Interviewer: The target is a nucleotidyltransferase domain-containing protein from Synergistales, possibly just one domain of it: MRMDHTKDFLLDIRKAVDAVLKSGLDIEAIYLFGSYAYGEPNEASDIDLYVVLSDDSKSQIRAIDAMEKIGMEIFKSDVYNVEILAGFADDFLSRTSLPTIEKTISDKGVVLYERSA

The starting binder is a nanobody: QVQLVETGGGLVQAGGSLRLSCAASGNFSKMIAMGWYRQAPGKQRELVAAIIGDYITEYADSVQGRFTISRDNAKNAVYLQMNSLTPEDTAVYFCNALFLYGADREGEYYYWGQGTQVTVSS

Here is the predicted structure of the unmutated complex.
């Protein structure tokens, strides 16, 4: 059983994005935020991801259930120290009008995935 | 398809400097993060330096203050300036890069170069 991971955050970011995309959820974008996007990262820093879900999926799943589903895929991928937030696209956009984490992510986050036009 | 090609390795005396270069070529959307890793004989590959986006950097403790990572977006290149080299820096140095993911889930977005040898003599 592996309790610690080797320090390789680019590989960990790649694995985390792959896990999010394998979840089967309808995803519009994935942002990196926190220390690795606009702070001072170190060995103890979490990889913070915000997953933007398609509004079409609102009738099928709640955001917290989506976060649990993503978390399970990340656990299966042996990626540790990853924190997941998720929100539907309309909710994400509306929250950027207030001093929220979504506004910070919109202003300073690093886009890791976006749906092709 | 993307290729990463490292250059700039070689033999140098302790206390010397080298500058490694890694250039990306092929069809890709955007390089979002790049790193330099190294592997000495009999050891695991370890992170040396990484740059995320245009300016967020991280360094291994053993190279902090001696090595500097940078990128040139116009050339799709990343560099590692290595100063005050010691024999413990002897290794094969690998470049890697993470590219912006798209809706095409069959593409590869994470690539490694083939490596360049750095040898520091005492």

Where does it sit?

Designer: Over the target's helical stretch from Phe9 to Val17, the region around Tyr36, and the strand from Val110 to Glu114. Numbering is sequential along each chain, without an antibody scheme. All structures and outcomes here are computed, not measured. Each variant is compared with the reference, meaning the best design so far.

Interviewer: First, A33M with T57I. The binder's Ala33, in CDR1, rests on target Leu10, and Thr57, in CDR2, grazes target Pro41. A predicted gain or loss?

Designer: A loss. The variant has no reliable pose, so there are no contacts to interpret. Methionine might be too long beside Leu10, but either edit could be responsible.

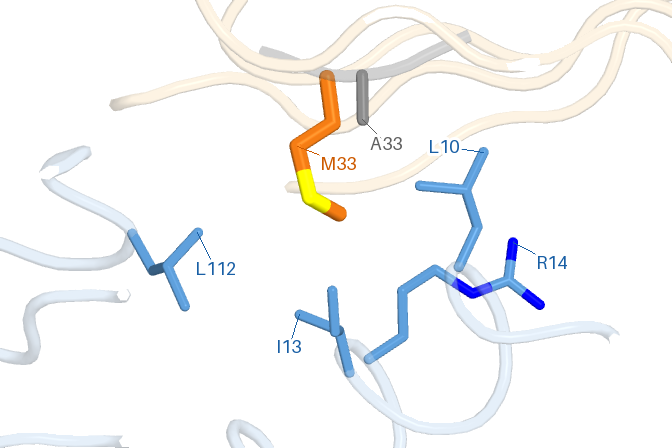
A33M near target Leu10, Ile13 and Leu112, with the old side chain gray, the new one orange and target residues blue. Throughout, dashed lines are the polar contacts of just the one model drawn; the description keeps to bonds found in a majority of the models.

Interviewer: In CDR3, Arg105 hydrogen-bonds to the target's Leu21 backbone, and Tyr110 lies against its Leu10, Leu11 and Arg14. Would R105G with Y110F be a step backward?

Designer: Yes, predicted binding worsens, and the placement is uncertain. Losing the arginine side chain or the tyrosine hydroxyl could each matter.

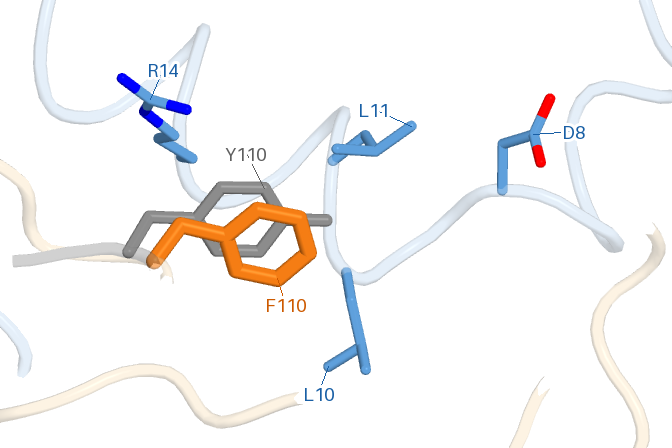
Y110F beside target Asp8, Leu10, Leu11 and Arg14.

Interviewer: Now pair Y110F with Y101F. In CDR3, Tyr101 touches target Val17, Leu21 and Tyr113, hydrogen-bonds to Asp18, and pairs backbones with Leu112. Do we lose affinity?

Designer: Yes, predicted affinity falls, again without a dependable pose. Both Y110F variants fare worse, which hints that this hydroxyl is useful, though neither isolates it.

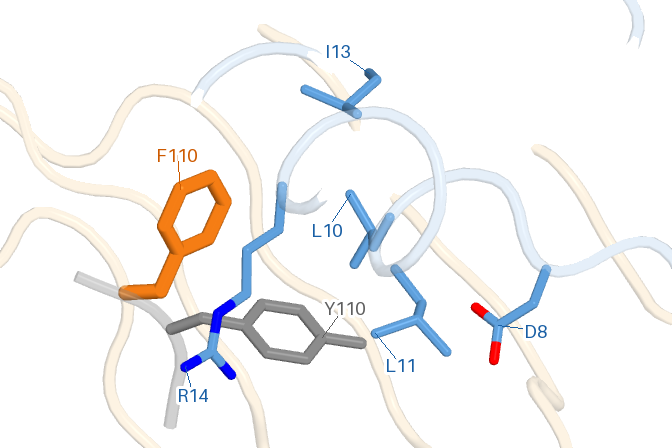
Y110F among target Asp8, Leu10, Leu11, Ile13 and Arg14.

Interviewer: CDR2's Ile56 meets target Tyr36, Ala37, Tyr38 and Pro41, while CDR3's Leu100 lies along target Val111 to Tyr113. Claim: I56L with L100Y beats the reference. Agree?

Designer: Disagree; it is predicted to bind worse, with no trustworthy placement. A tyrosine ring may fit the strand poorly, but that is conjecture.

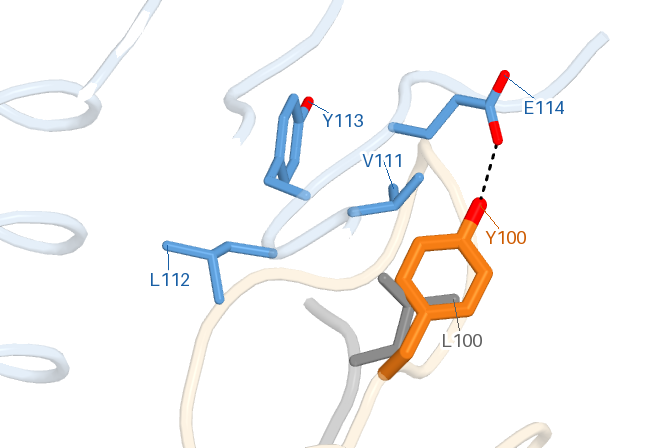
L100Y beside target Val111 to Glu114.

Interviewer: Take I56S with Y101M, replacing the isoleucine by target Tyr36 and the tyrosine that bonds to target Asp18. Gain or loss?

Designer: A large predicted gain, and this becomes the reference. Ser56 hydrogen-bonds to the backbone of target Ser35, Tyr36 and Gly39, which a hydrocarbon side chain cannot do. Met101 gives up the Asp18 bond, but touches target Val17, Leu112 and Tyr113 and pairs backbones with both Leu112 and Glu114. The binder's Ala103 adds a backbone bond to target Arg115. Flexible methionine may let CDR3 settle along the strand, although the edits share the credit.

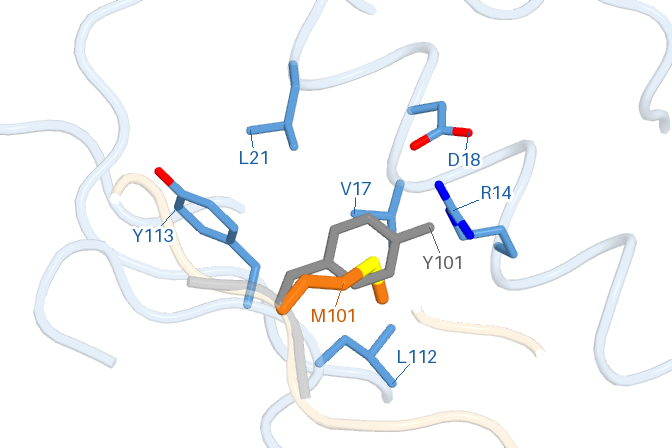
Y101M among target Val17, Asp18, Leu21, Leu112 and Tyr113.

Interviewer: Next, S56T with E58F in CDR2. Ser56 has those backbone bonds, and Glu58 leans on target Pro41. A step backward?

Designer: No, a predicted step forward, so both carry into the reference. Thr56 still has a hydroxyl and bonds to the backbone of target Tyr36, Ala37 and Tyr38. Phe58 covers target Phe9 as well as Pro41. That nonpolar patch plausibly prefers a ring to a carboxylate.

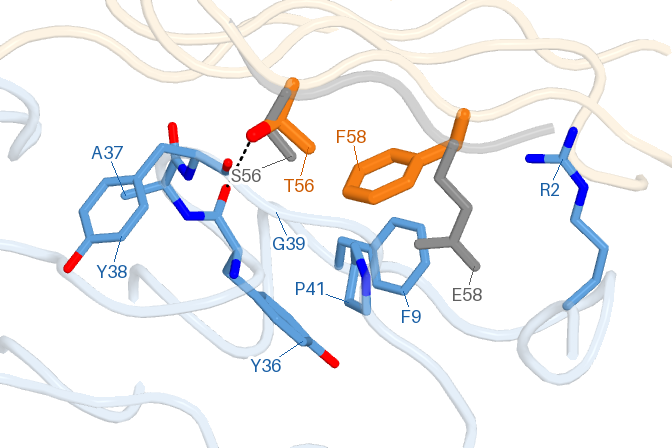
S56T and E58F near target Phe9, Tyr36, Ala37, Tyr38 and Pro41.

Interviewer: Phe58 sits on that patch, and Leu100 now touches target Val111 to Tyr113 plus Ala117. With F58Y and L100G, do we lose affinity?

Designer: Yes, predicted affinity falls sharply. Tyr58 keeps target Phe9 but loses Pro41, and Gly100 only brushes target Leu112. Glycine removes the packing side chain and loosens the backbone, so I suspect it more, without ruling out the new hydroxyl.

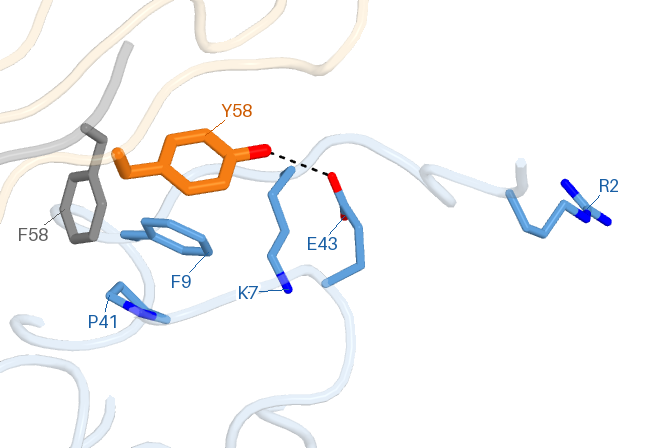
F58Y near target Lys7, Phe9, Pro41 and Glu43.

Interviewer: CDR2's Tyr55 touches target Tyr38 and Lys108, and Leu100 lines the strand. Claim: Y55M with L100V is the better binder.

Designer: Disagree; it is predicted to bind far worse. Met55 finds no lasting contact, and the shorter Val100 merely skims the strand. Both positions lose packing, which probably explains the drop.

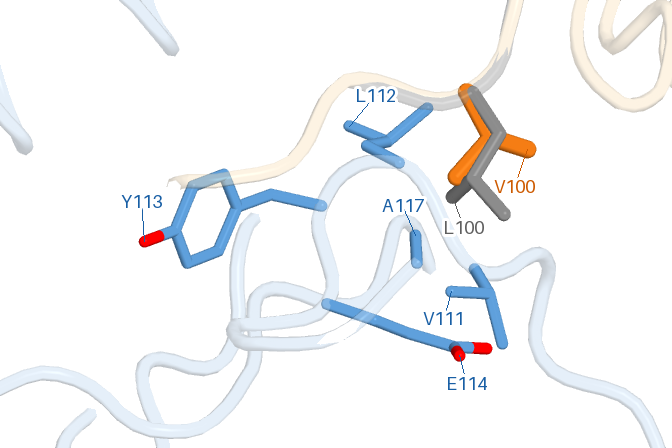
L100V beside target Val111 to Glu114 and Ala117.

Interviewer: CDR1's Met34 grazes target Leu10, and CDR3's Leu98 nestles against target Leu10, Ile13 and Arg14. Would M34L with L98I be a gain or a loss?

Designer: A predicted loss. Leu34 remains peripheral, Ile98 keeps only Leu10, and the binder shifts. Isoleucine branches nearer the backbone than leucine, which may suit this helix face less well.

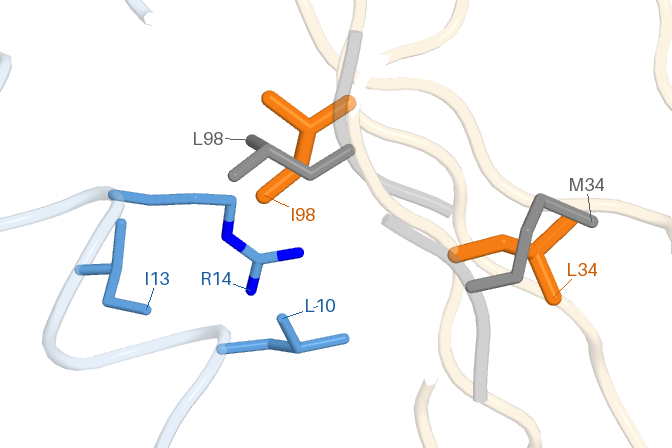
L98I and M34L near target Leu10, Ile13 and Arg14.

Interviewer: In CDR3, Phe99 has a faint contact with target Leu112, and Ala103 rests on target Arg115. Would F99L with A103I set us back?

Designer: Yes, modelled binding worsens greatly. Leu99 has no stable contact and Ile103 moves to target Ser116. The binder's Leu98 also loses target Leu10, and its Phe58 loses Pro41. The loop's shape may be disturbed, but the contacts don't fully explain so large a drop.

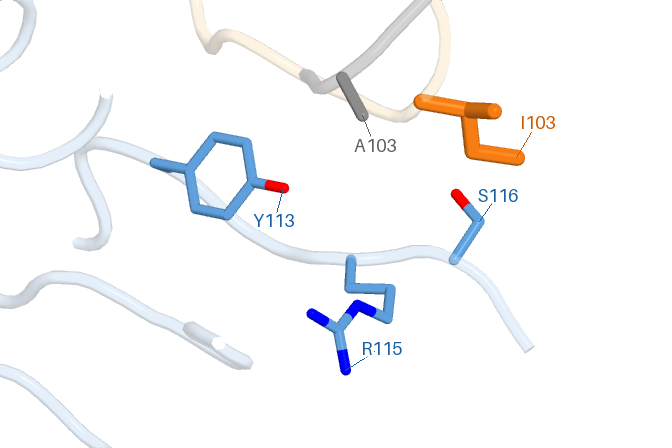
A103I near target Tyr113, Arg115 and Ser116.

Interviewer: CDR1's Ile32 touches target Leu112. Tyr110 now hydrogen-bonds to target Asp8 while covering Leu10 and Leu11. Do I32R and Y110N cost affinity?

Designer: Yes, a great deal in the prediction. The pose shifts, with Arg32 against target Val110 and Asn110 against target Arg14. Both edits put polar groups where leucines had hydrophobic partners, and the tyrosine's Asp8 bond disappears, all plausible costs.

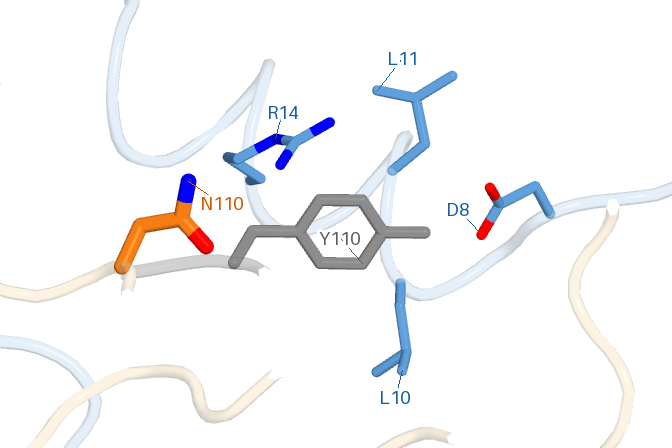
Y110N beside target Asp8, Leu10, Leu11 and Arg14.

Interviewer: Consider L100I with A103Y, changing the leucine along the target strand and the alanine on target Arg115. Claim: this improves on the reference.

Designer: Disagree; predicted binding is much worse. Ile100 retains only target Val111, and Tyr103 lies against Tyr113 instead of Arg115. Position 100 seems to need leucine's shape as well as its hydrophobicity, though bulk at 103 could also hurt.

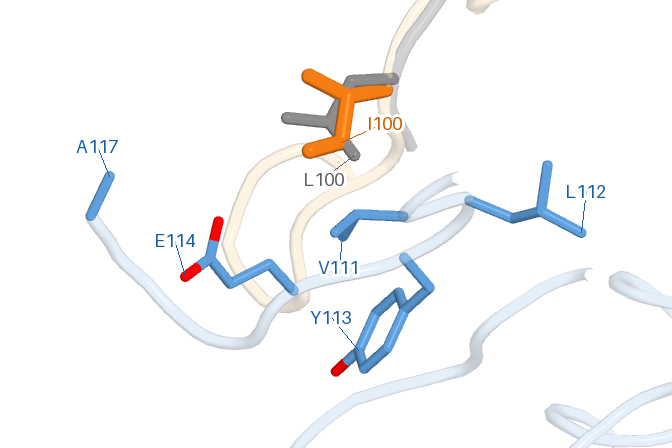
L100I beside target Val111 to Glu114 and Ala117.

Interviewer: Thr56 bonds to the target backbone from Tyr36 to Tyr38, and CDR3's Gly102 lightly touches target Tyr113, Glu114 and Ala117. T56S with G102R: gain or loss?

Designer: A predicted gain, giving a new reference. Ser56 restores the backbone bonds to target Ser35, Tyr36 and Gly39. Arg102 packs against target Glu114 and Ala117 and forms a salt bridge with Glu114. That charge pairing is a likely contributor. Serine and threonine have each appeared in an improved pair, so I can't rank them.

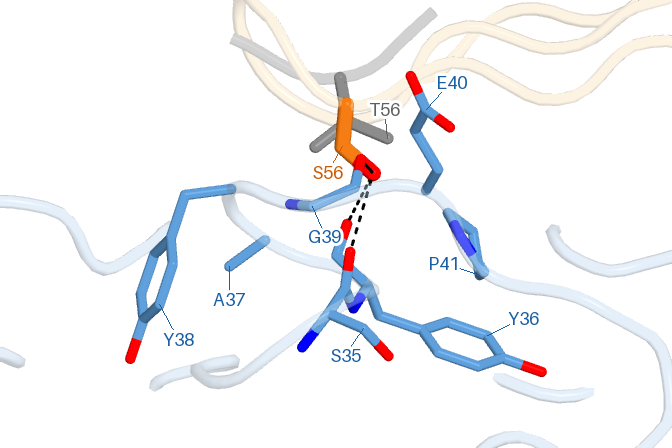
T56S beside target Ser35 to Pro41.

Interviewer: Met101 contacts target Val17, Leu112 and Tyr113, while Tyr110 holds target Asp8, Leu10 and Leu11. Would M101L with Y110E be a step backward?

Designer: Yes, a big one in the prediction. Leu101 keeps the backbone pairing but packs only against Tyr113. Glu110 forms a salt bridge with target Arg14 and abandons the tyrosine's contacts. A new charge pair apparently cannot repay what the two positions give up.

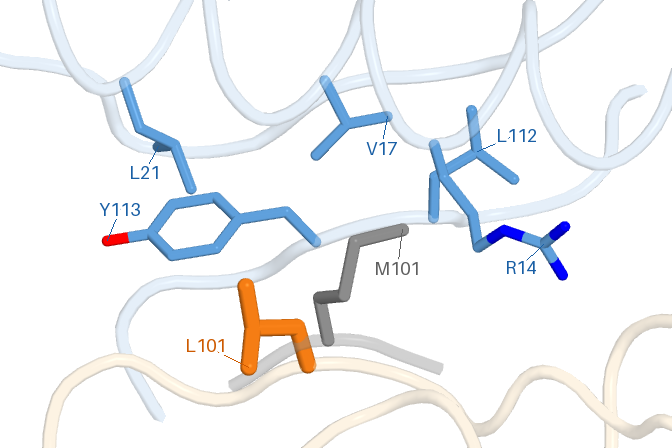
M101L among target Val17, Leu21, Leu112 and Tyr113.

Interviewer: In CDR2, Gly53 brushes target Val110, and Asp54 has no consistent partner. If we make G53N and D54T, do we lose affinity?

Designer: Yes, predicted affinity drops. Asn53 packs against Val110, and Thr54 stays free. Elsewhere, the binder's Ile52 loses target Ile13, and its Met101 trades target Val17 and Leu112 for Leu21. The glycine or aspartate may help shape the turn, so replacing them could unsettle contacts farther away.

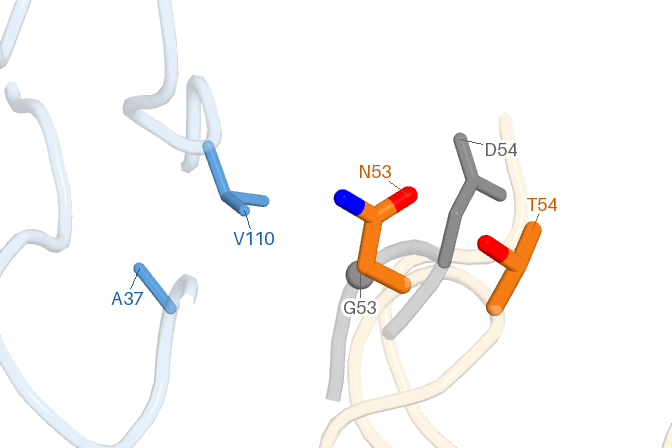
G53N and D54T near target Ala37 and Val110.

Interviewer: Now combine D54T with L100V. Asp54 is unengaged, and Leu100 spans target Val111 to Glu114. Claim: this variant binds better.

Designer: Disagree; it is predicted to bind worse. Thr54 again touches nothing steadily, and Val100 keeps just Val111 and Glu114. The binder's Glu108 also loses a salt bridge with target Arg14. Both valine variants weaken strand contact, suggesting too short a side chain, but D54T also appears in two poorer variants.

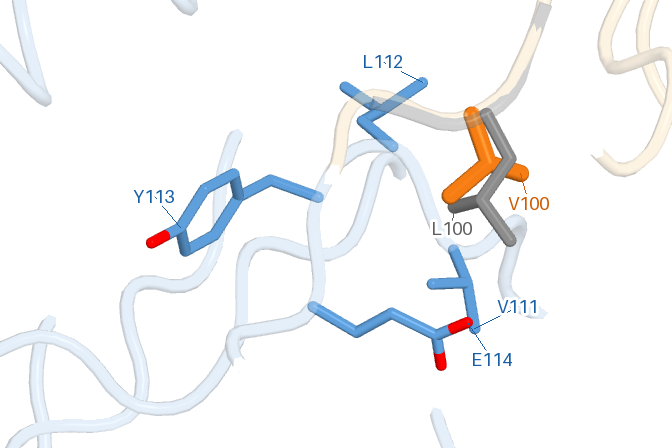
L100V beside target Val111 to Glu114.

Interviewer: Leu98 sits on target Leu10, Ile13 and Arg14, while Arg105 no longer has a regular partner. Would L98Y with R105N be a gain or a loss?

Designer: A large predicted loss. Tyr98 keeps Arg14 and hydrogen-bonds to the target's Leu112 backbone, but leaves Leu10 and Ile13. Asn105 makes no lasting contact. As with isoleucine, Ile13 is lost at position 98, so leucine probably fits this helix better.

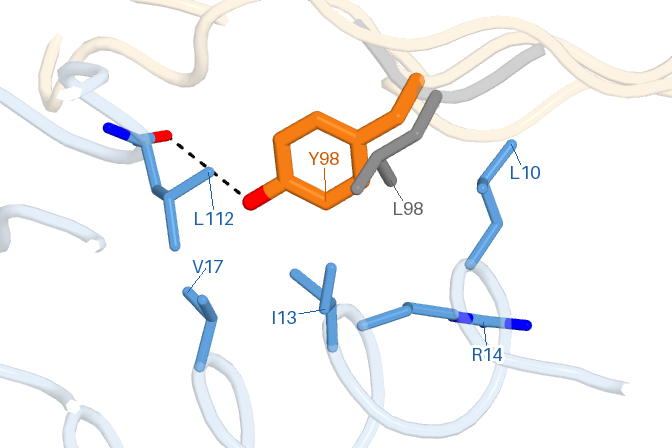
L98Y among target Leu10, Ile13, Arg14, Val17 and Leu112.

Interviewer: Take M101L with Y109F. Met101 bridges target Val17 and the strand, and CDR3's Tyr109 grazes target Arg14. A step backward?

Designer: Yes, predicted binding worsens. Phe109 gains packing against target Arg14 and Val17, but Leu101 again loses its packing on Val17 and Leu112 while keeping the backbone bonds. Methionine's longer, unbranched chain seems better able to reach both surfaces.

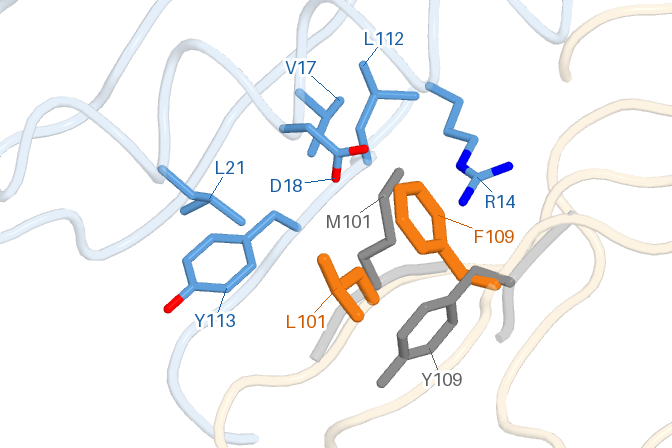
M101L and Y109F near target Arg14, Val17, Leu112 and Tyr113.

Interviewer: Which design is best overall?

Designer: The one carrying I56S, E58F, Y101M and G102R. It has a confidently modelled interface and is predicted to bind far better than the start.

Its sequence is: QVQLVETGGGLVQAGGSLRLSCAASGNFSKMIAMGWYRQAPGKQRELVAAIIGDYSTFYADSVQGRFTISRDNAKNAVYLQMNSLTPEDTAVYFCNALFLMRADREGEYYYWGQGTQVTVSS

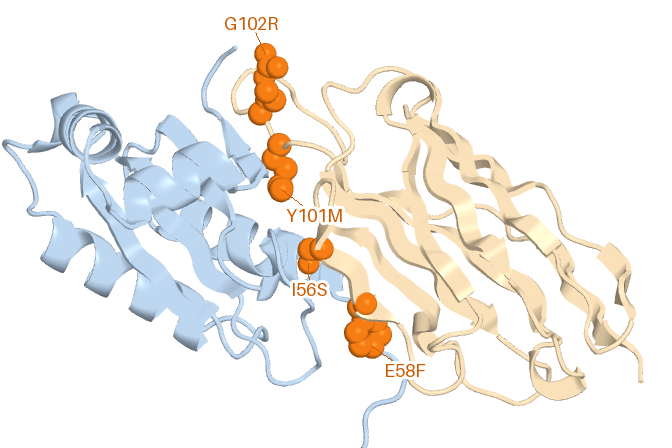
The whole final complex, with the target pale blue, the binder pale orange and side chains that differ from the start as orange spheres.

Interviewer: What does this target want from a binder?

Designer: The edits come in pairs, so single-position preferences are inferences. Along the target strand, the predictions favor CDR3 backbone pairing with Leu112 and Glu114, with leucine at binder position 100, methionine at 101, arginine at 102 for the salt bridge, and a small residue at 103.

On the target helix, they favor the binder's Leu98 against Leu10 and Ile13, and its Tyr110, whose ring covers the leucines while its hydroxyl reaches Asp8. In CDR2, they favor a small hydroxyl side chain at 56 for the target backbone around Tyr36, and phenylalanine at 58 against target Phe9.

They argue against shrinking or rebranching the key leucines, swapping Met101 for leucine, altering the turn at 53 and 54, and trading hydrophobic packing for an isolated hydrogen bond or salt bridge.